# Recognizing a strand of inosine-5-monophosphate dehydrogenase

A leucine lies on a surface strand of inosine-5-monophosphate dehydrogenase from Pseudomonadota, a hydrophobic side chain with charged neighbours close by. A minibinder of 79 residues is modelled against this site. Every structure and every change in binding described here is computed by a predictive model, not measured.

Target sequence: MQIHTCMSSDVQTVSTDTPLRAVAQSMATHDLGSIPVSENDRLIGMITDRDIAVRGIGRGLGPDANASEVMSKEVLYCRAQDEVDDVLQNMGENQVRRLPVVDDDKRLVGIVSIGDLVKARPAQGGQSFAKVTQPSELHSQVLA

Starting binder: GKIYYERTEEDENGRERPYEGFVEPESARIVLVRLRTRNENGREEYFEARFRIPSPDDVDFFALAREAVRQFRERLRRR

The leucine is target L76, and binder residues I3, Y5 and F62 gather around it. The binder's first strand pairs with the target's strand through backbone hydrogen bonds, Y4 to target Y77 and E6 to target V75. Binder R7 and R66 form salt bridges with target E74, while binder E6 and E20 pair with target K106.

## K2H + Y5W + F61Q

Binder K2, in the opening loop, grazes target D82 and N90. Y5, on the first strand, lies against target E74 and L76 and hydrogen-bonds to E74, while F61, in the helix, brushes target L76, N90 and V96.

The mutant ranks worse than the start. It cannot be placed reliably on the target, so its contacts offer no explanation, and no single edit can be blamed.

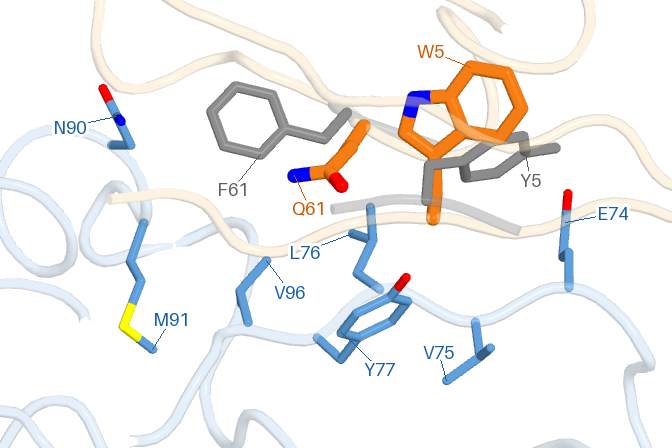
Y5W and F61Q, laid onto the earlier design's pose near target E74, L76 and N90, with old side chains gray, new ones orange and target residues blue. These views use one predicted model apiece and draw its polar contacts as dashes; the discussion ignores those that don't recur across predictions.

## F62R

From the binder's helix, F62 covers target E74, V75 and L76. With arginine here, computed binding goes down, and the pose becomes uncertain. A flexible, charged side chain is probably a poor substitute for a flat ring against the leucine.

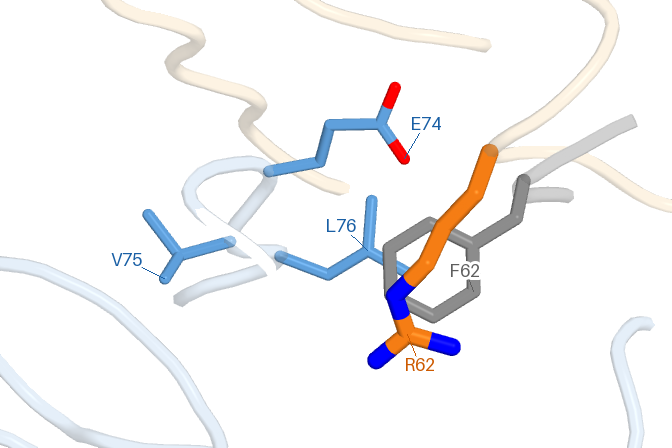
F62R beside target E74, V75 and L76.

## I3G + E24W

Binder I3 nestles among target L76, N90 and L99, whereas E24, on the second strand, has no lasting contact. This mutant scores far below the start and has no dependable pose. Glycine removes a hydrophobic side chain and tends to loosen strands, a plausible cause, although E24W may contribute.

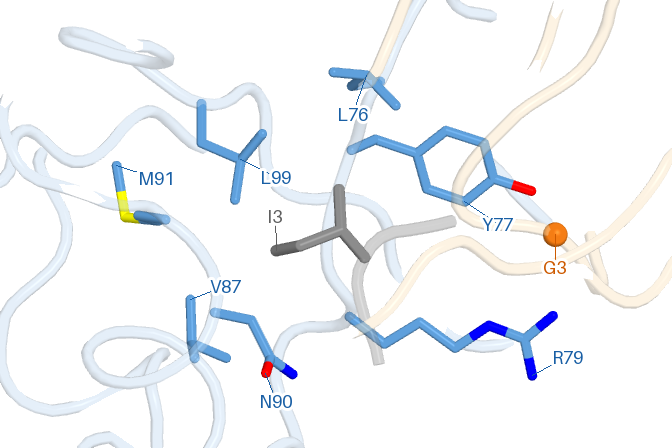
I3G, laid onto the earlier design's pose among target L76, N90, M91 and L99.

## I3M

The same isoleucine, set against target L76, N90 and L99, becomes methionine. The result is expected to be a far stronger binder and becomes the best design so far.

M3 keeps those neighbours and also reaches target M91. Elsewhere, binder T8 and F61 gain backbone hydrogen bonds to target K73 and N94, respectively, and binder V59 meets target E93. The longer, unbranched side chain seems to fit the hydrophobic patch better, letting the surrounding interface settle.

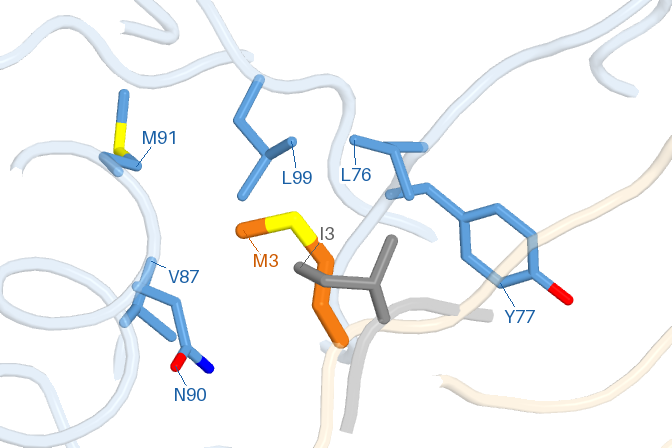
I3M among target L76, N90, M91 and L99.

## R7A

R7, on the binder's first strand, lies along target E74 and forms a salt bridge with it. The alanine mutant ranks far worse than the best design so far. A7 still touches E74, but without the charge pairing. The loss may reflect the missing bulk as well as the missing charge.

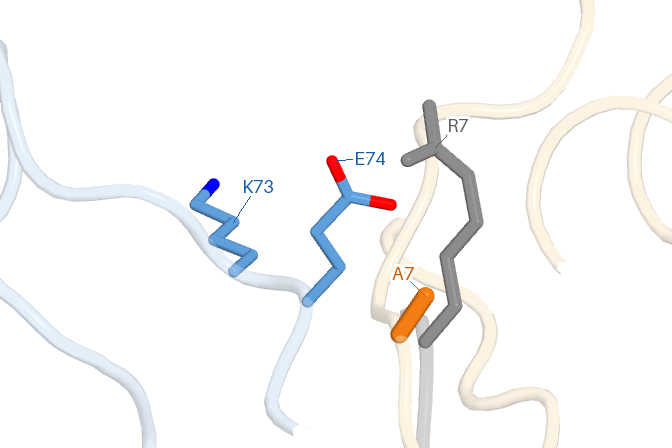
R7A beside target K73 and E74.

## Y5L + E6F + F62V

Binder Y5 contacts target E74 and L76, and E6 bonds to the backbone of target V75 and pairs with K106. Binder F62 spans target E74 through L76, also meeting H139 and Q141.

Computed binding drops sharply. L5 lacks the hydrogen bond to E74, V62 retains only L76, and F6 keeps its backbone bond but trades the salt bridge for packing with target L43, V75 and Y77. The binder shifts, losing its bonds to target K73 and N94. Shrinking both aromatic residues over L76 is a likely cause, though the edits are not separated.

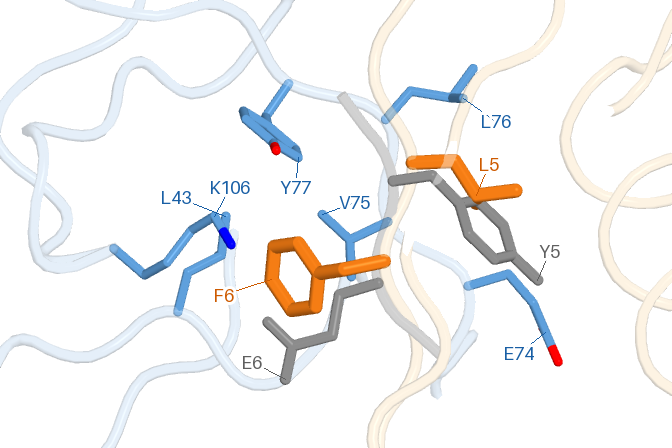
E6F and Y5L near target L43, E74, V75, L76, Y77 and K106.

## D58R

D58, in the loop before the binder's helix, has no consistent target partner. Arginine leaves computed binding about level and is not kept. R58 only skims target E93 and Q95, perhaps too loosely for its charge to matter, while binder V59 exchanges packing against E93 for a backbone hydrogen bond.

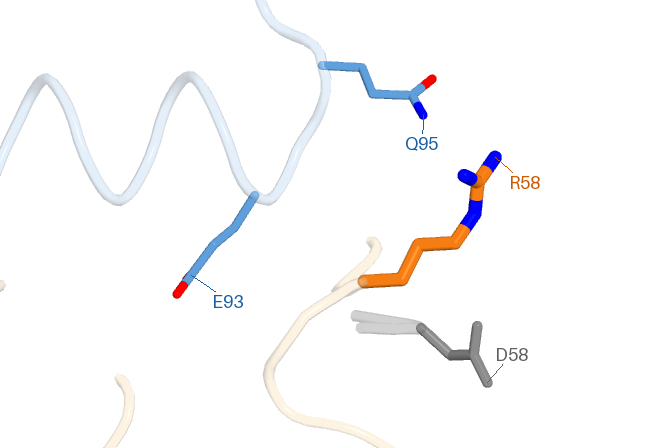
D58R near target E93 and Q95.

## D57E + D58R + V59Q

In that binder loop, D57 makes a backbone hydrogen bond to target K131, D58 is unengaged, and V59 rests on target E93. The mutant scores above the best design so far, and all three edits are carried forward.

The pose shifts, and Q59 holds E93 through both backbone pairing and a further hydrogen bond. E57 and R58 make only glancing contact. Since D58R alone changes little, a glutamine donating to the acidic E93 is an attractive explanation, but an unproven one.

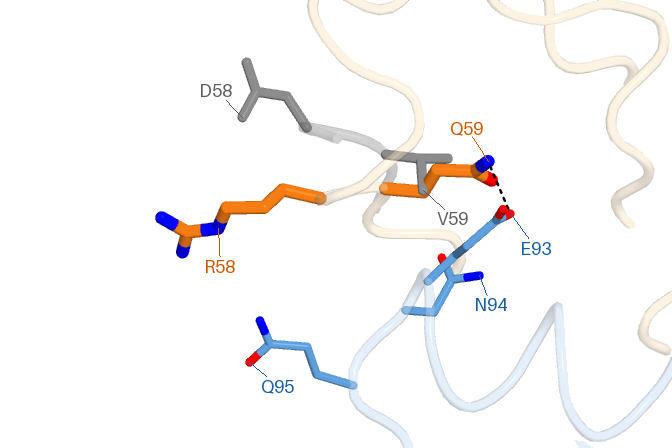
V59Q and D58R beside target E93, N94 and Q95.

## V23L + F61Y

V23, on the binder's second strand, makes no regular contact. Binder F61 now leans on target L76 and N94, with a backbone hydrogen bond to N94. Computed binding goes up, making this mutant the best design so far.

Y61 preserves the phenylalanine's contacts, L23 just reaches L76, and binder R66 settles against target E74. Snugger packing around the leucine may help, but these contacts do not clearly explain the gain.

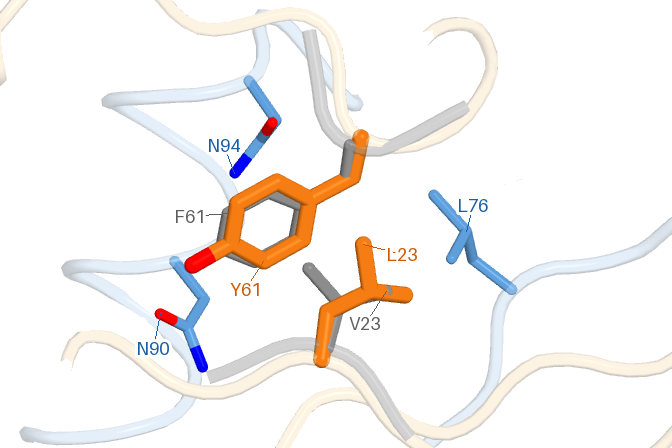
F61Y and V23L near target L76, N90 and N94.

## E6S + P18E + P25R

Binder E6 pairs with the backbone of target V75 and the charge of K106. Neither P18 nor P25, both on the binder's second strand, has a steady partner. The mutant ranks better, and its edits are all retained.

S6 keeps the backbone bond and hydrogen-bonds to K106. New salt bridges join binder E18 to target K106, binder R25 to target E93, and binder E16 to target K73. Binder Y4 also gains a hydrogen bond to target R79. Matching charges around the rim probably helps, and removing prolines may regularize the strand, but the credit belongs to the set.

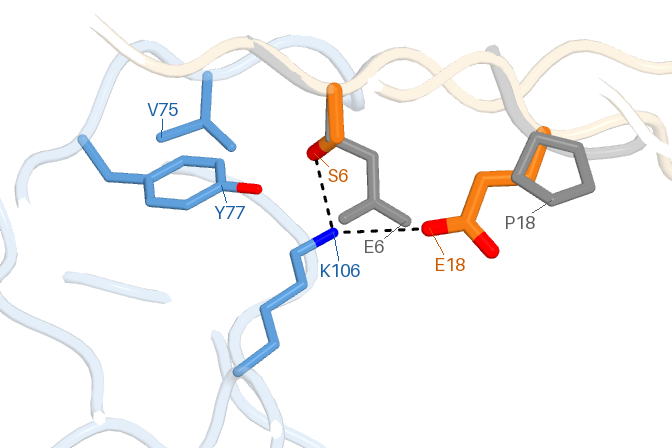
E6S and P18E near target V75, Y77 and K106.

## G1N + R7L + E20I

Binder G1 has a backbone hydrogen bond to target N90, while R7 and E20 form salt bridges with target E74 and K106, respectively. The mutant ranks about the same as the best design so far, which stays in place.

N1 keeps the N90 bond, touches target D86 and hydrogen-bonds to Q89. Both salt bridges disappear, though L7 still lies against E74. Gains may offset losses, or leucine may supply bulk that alanine lacks at position 7.

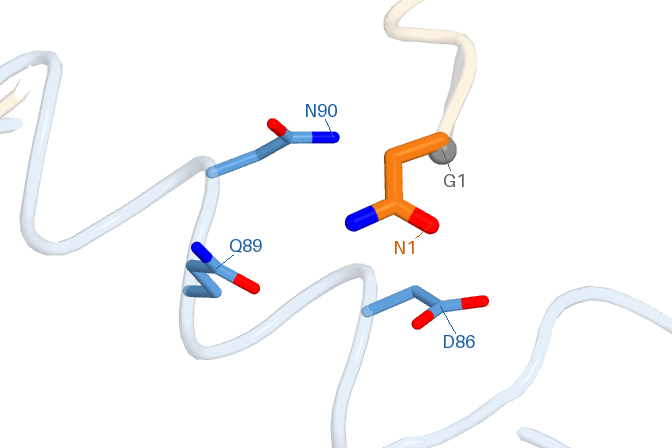
G1N beside target D86, Q89 and N90.

## S6L + E57K

Binder S6 bonds to target V75 and K106, and E57 hovers by target E93 and Q95. Computed binding hardly moves, and the edits are dropped.

L6 maintains the backbone pairing and rests against V75, while K57 merely grazes E93. Target K106 loses its bonds to binder positions 6 and 18. New hydrophobic contact may compensate for those polar losses.

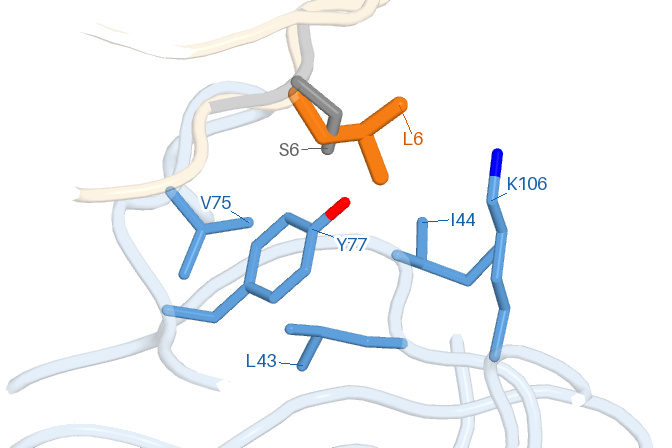
S6L near target L43, V75, Y77 and K106.

## E9V + R75Y + R79Q

Binder E9 is on the first strand, R75 in the helix and R79 at the chain's end, none in sustained contact with the target. The mutant scores about level with the best design so far and is not adopted. The replacements are equally unengaged. Binder R7 loses its salt bridge to target E74, which suggests that this charge pair is dispensable here.

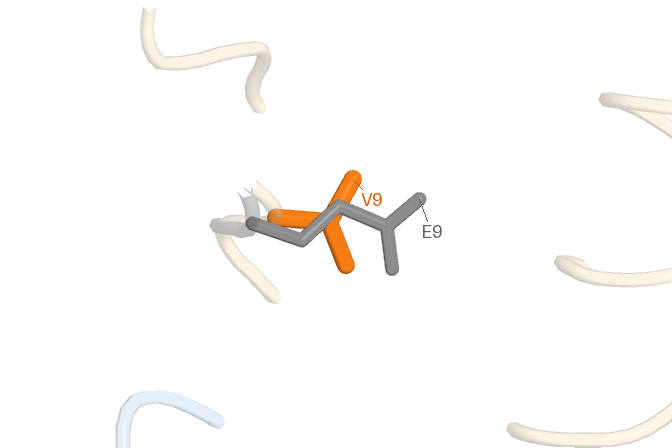
E9V, with no target residue close enough to be drawn.

## Y61S

Binder Y61 sits against target L76 and N94 and makes a backbone hydrogen bond to N94. Serine leaves predicted binding essentially unchanged, so tyrosine stays.

S61 still touches L76 and hydrogen-bonds to N94. Binder M3 and Q59 also engage N94, while the salt bridge from binder R25 and hydrogen bonds from G1 and Y4 lapse. A ring appears unnecessary here, perhaps because neighbours adjust.

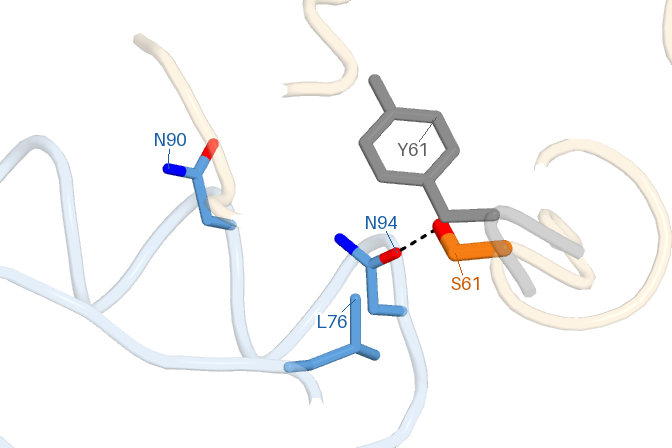
Y61S beside target L76, N90 and N94.

## L23M + R58Y

Binder L23 lightly contacts target L76, as R58 does target E93 and Q95. The mutant is expected to be a weaker binder than the best design so far.

M23 and Y58 remain marginal, but binder Q59 loses its hydrogen bonding to E93, and Y4 its bond to target R79. The cost may be indirect, through a disturbed loop, and could stem from either edit.

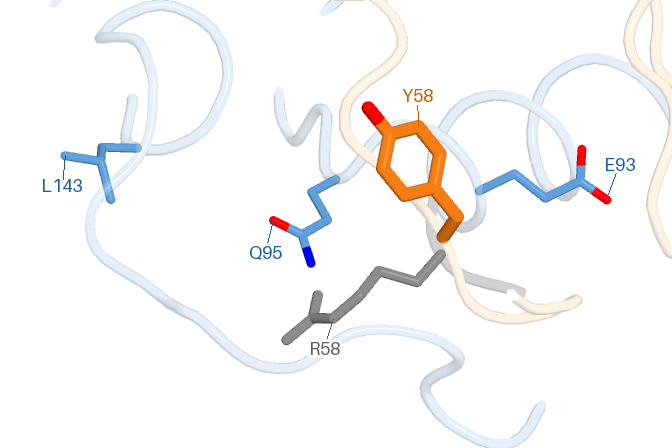
R58Y near target E93, Q95 and L143.

## Y5L

Binder Y5 covers target L76 and E74 while hydrogen-bonding to the latter. With leucine in its place, the design ranks worse.

L5 holds on to L76 alone, and binder T8 and E16 let go of target K73. Tyrosine probably suits this mixed surface because it offers a ring to the leucine and a hydroxyl to the glutamate.

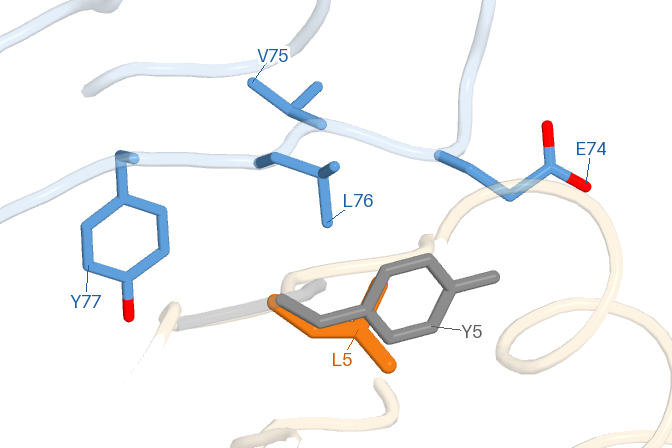
Y5L against target E74, V75, L76 and Y77.

## Y5S + R25Y

These edits replace binder Y5, the partner of target E74 and L76, and binder R25, which forms a salt bridge with target E93. Computed binding falls far below that of the best design so far.

S5 scarcely reaches the target strand, Y25 finds no stable partner, and bonds to target N90, R79 and K106 are lost elsewhere. Serine gives up even the packing that leucine preserves, which may explain the larger drop, though R25Y could share responsibility.

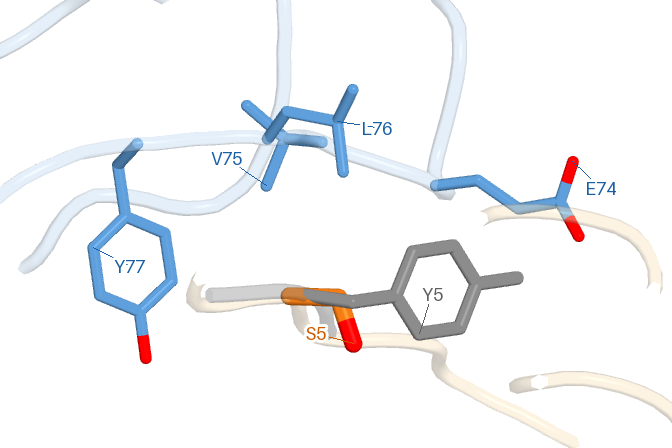
Y5S against target E74, V75, L76 and Y77.

## The resulting design

The best design overall carries I3M + E6S + P18E + V23L + P25R + D57E + D58R + V59Q + F61Y. It ranks far better than the start, and its interface is predicted with confidence.

Final binder: GKMYYSRTEEDENGREREYEGFLERESARIVLVRLRTRNENGREEYFEARFRIPSPERQDYFALAREAVRQFRERLRRR

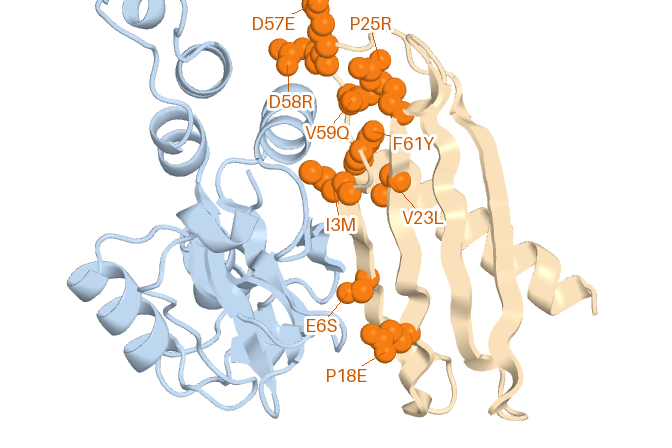
The whole final complex, with the target pale blue, the binder pale orange and side chains that differ from the start as orange spheres.

## What this target wants

The predictions favor a binder strand that pairs with the backbone of target K73, V75 and Y77, with hydrophobic side chains enclosing target L76. Methionine at binder position 3, reaching toward target M91, is the clearest single gain. Position 5 does best with tyrosine, which serves both L76 and E74, and position 62 with phenylalanine. Position 7 appears to need a sizeable side chain against E74, though not necessarily a salt bridge.

Around this core, the predictions favor complementary polar residues, on evidence from combined edits: acids at binder positions 16, 18 and 20 facing target K73 and K106, and arginine at 25 and glutamine at 59 facing target E93. Binder positions 6 and 61 accept quite different side chains. The edits to avoid are R7A, F62R and Y5L, each of which lowers computed binding on its own, and probably any that leave a small side chain at positions 3, 5 or 62.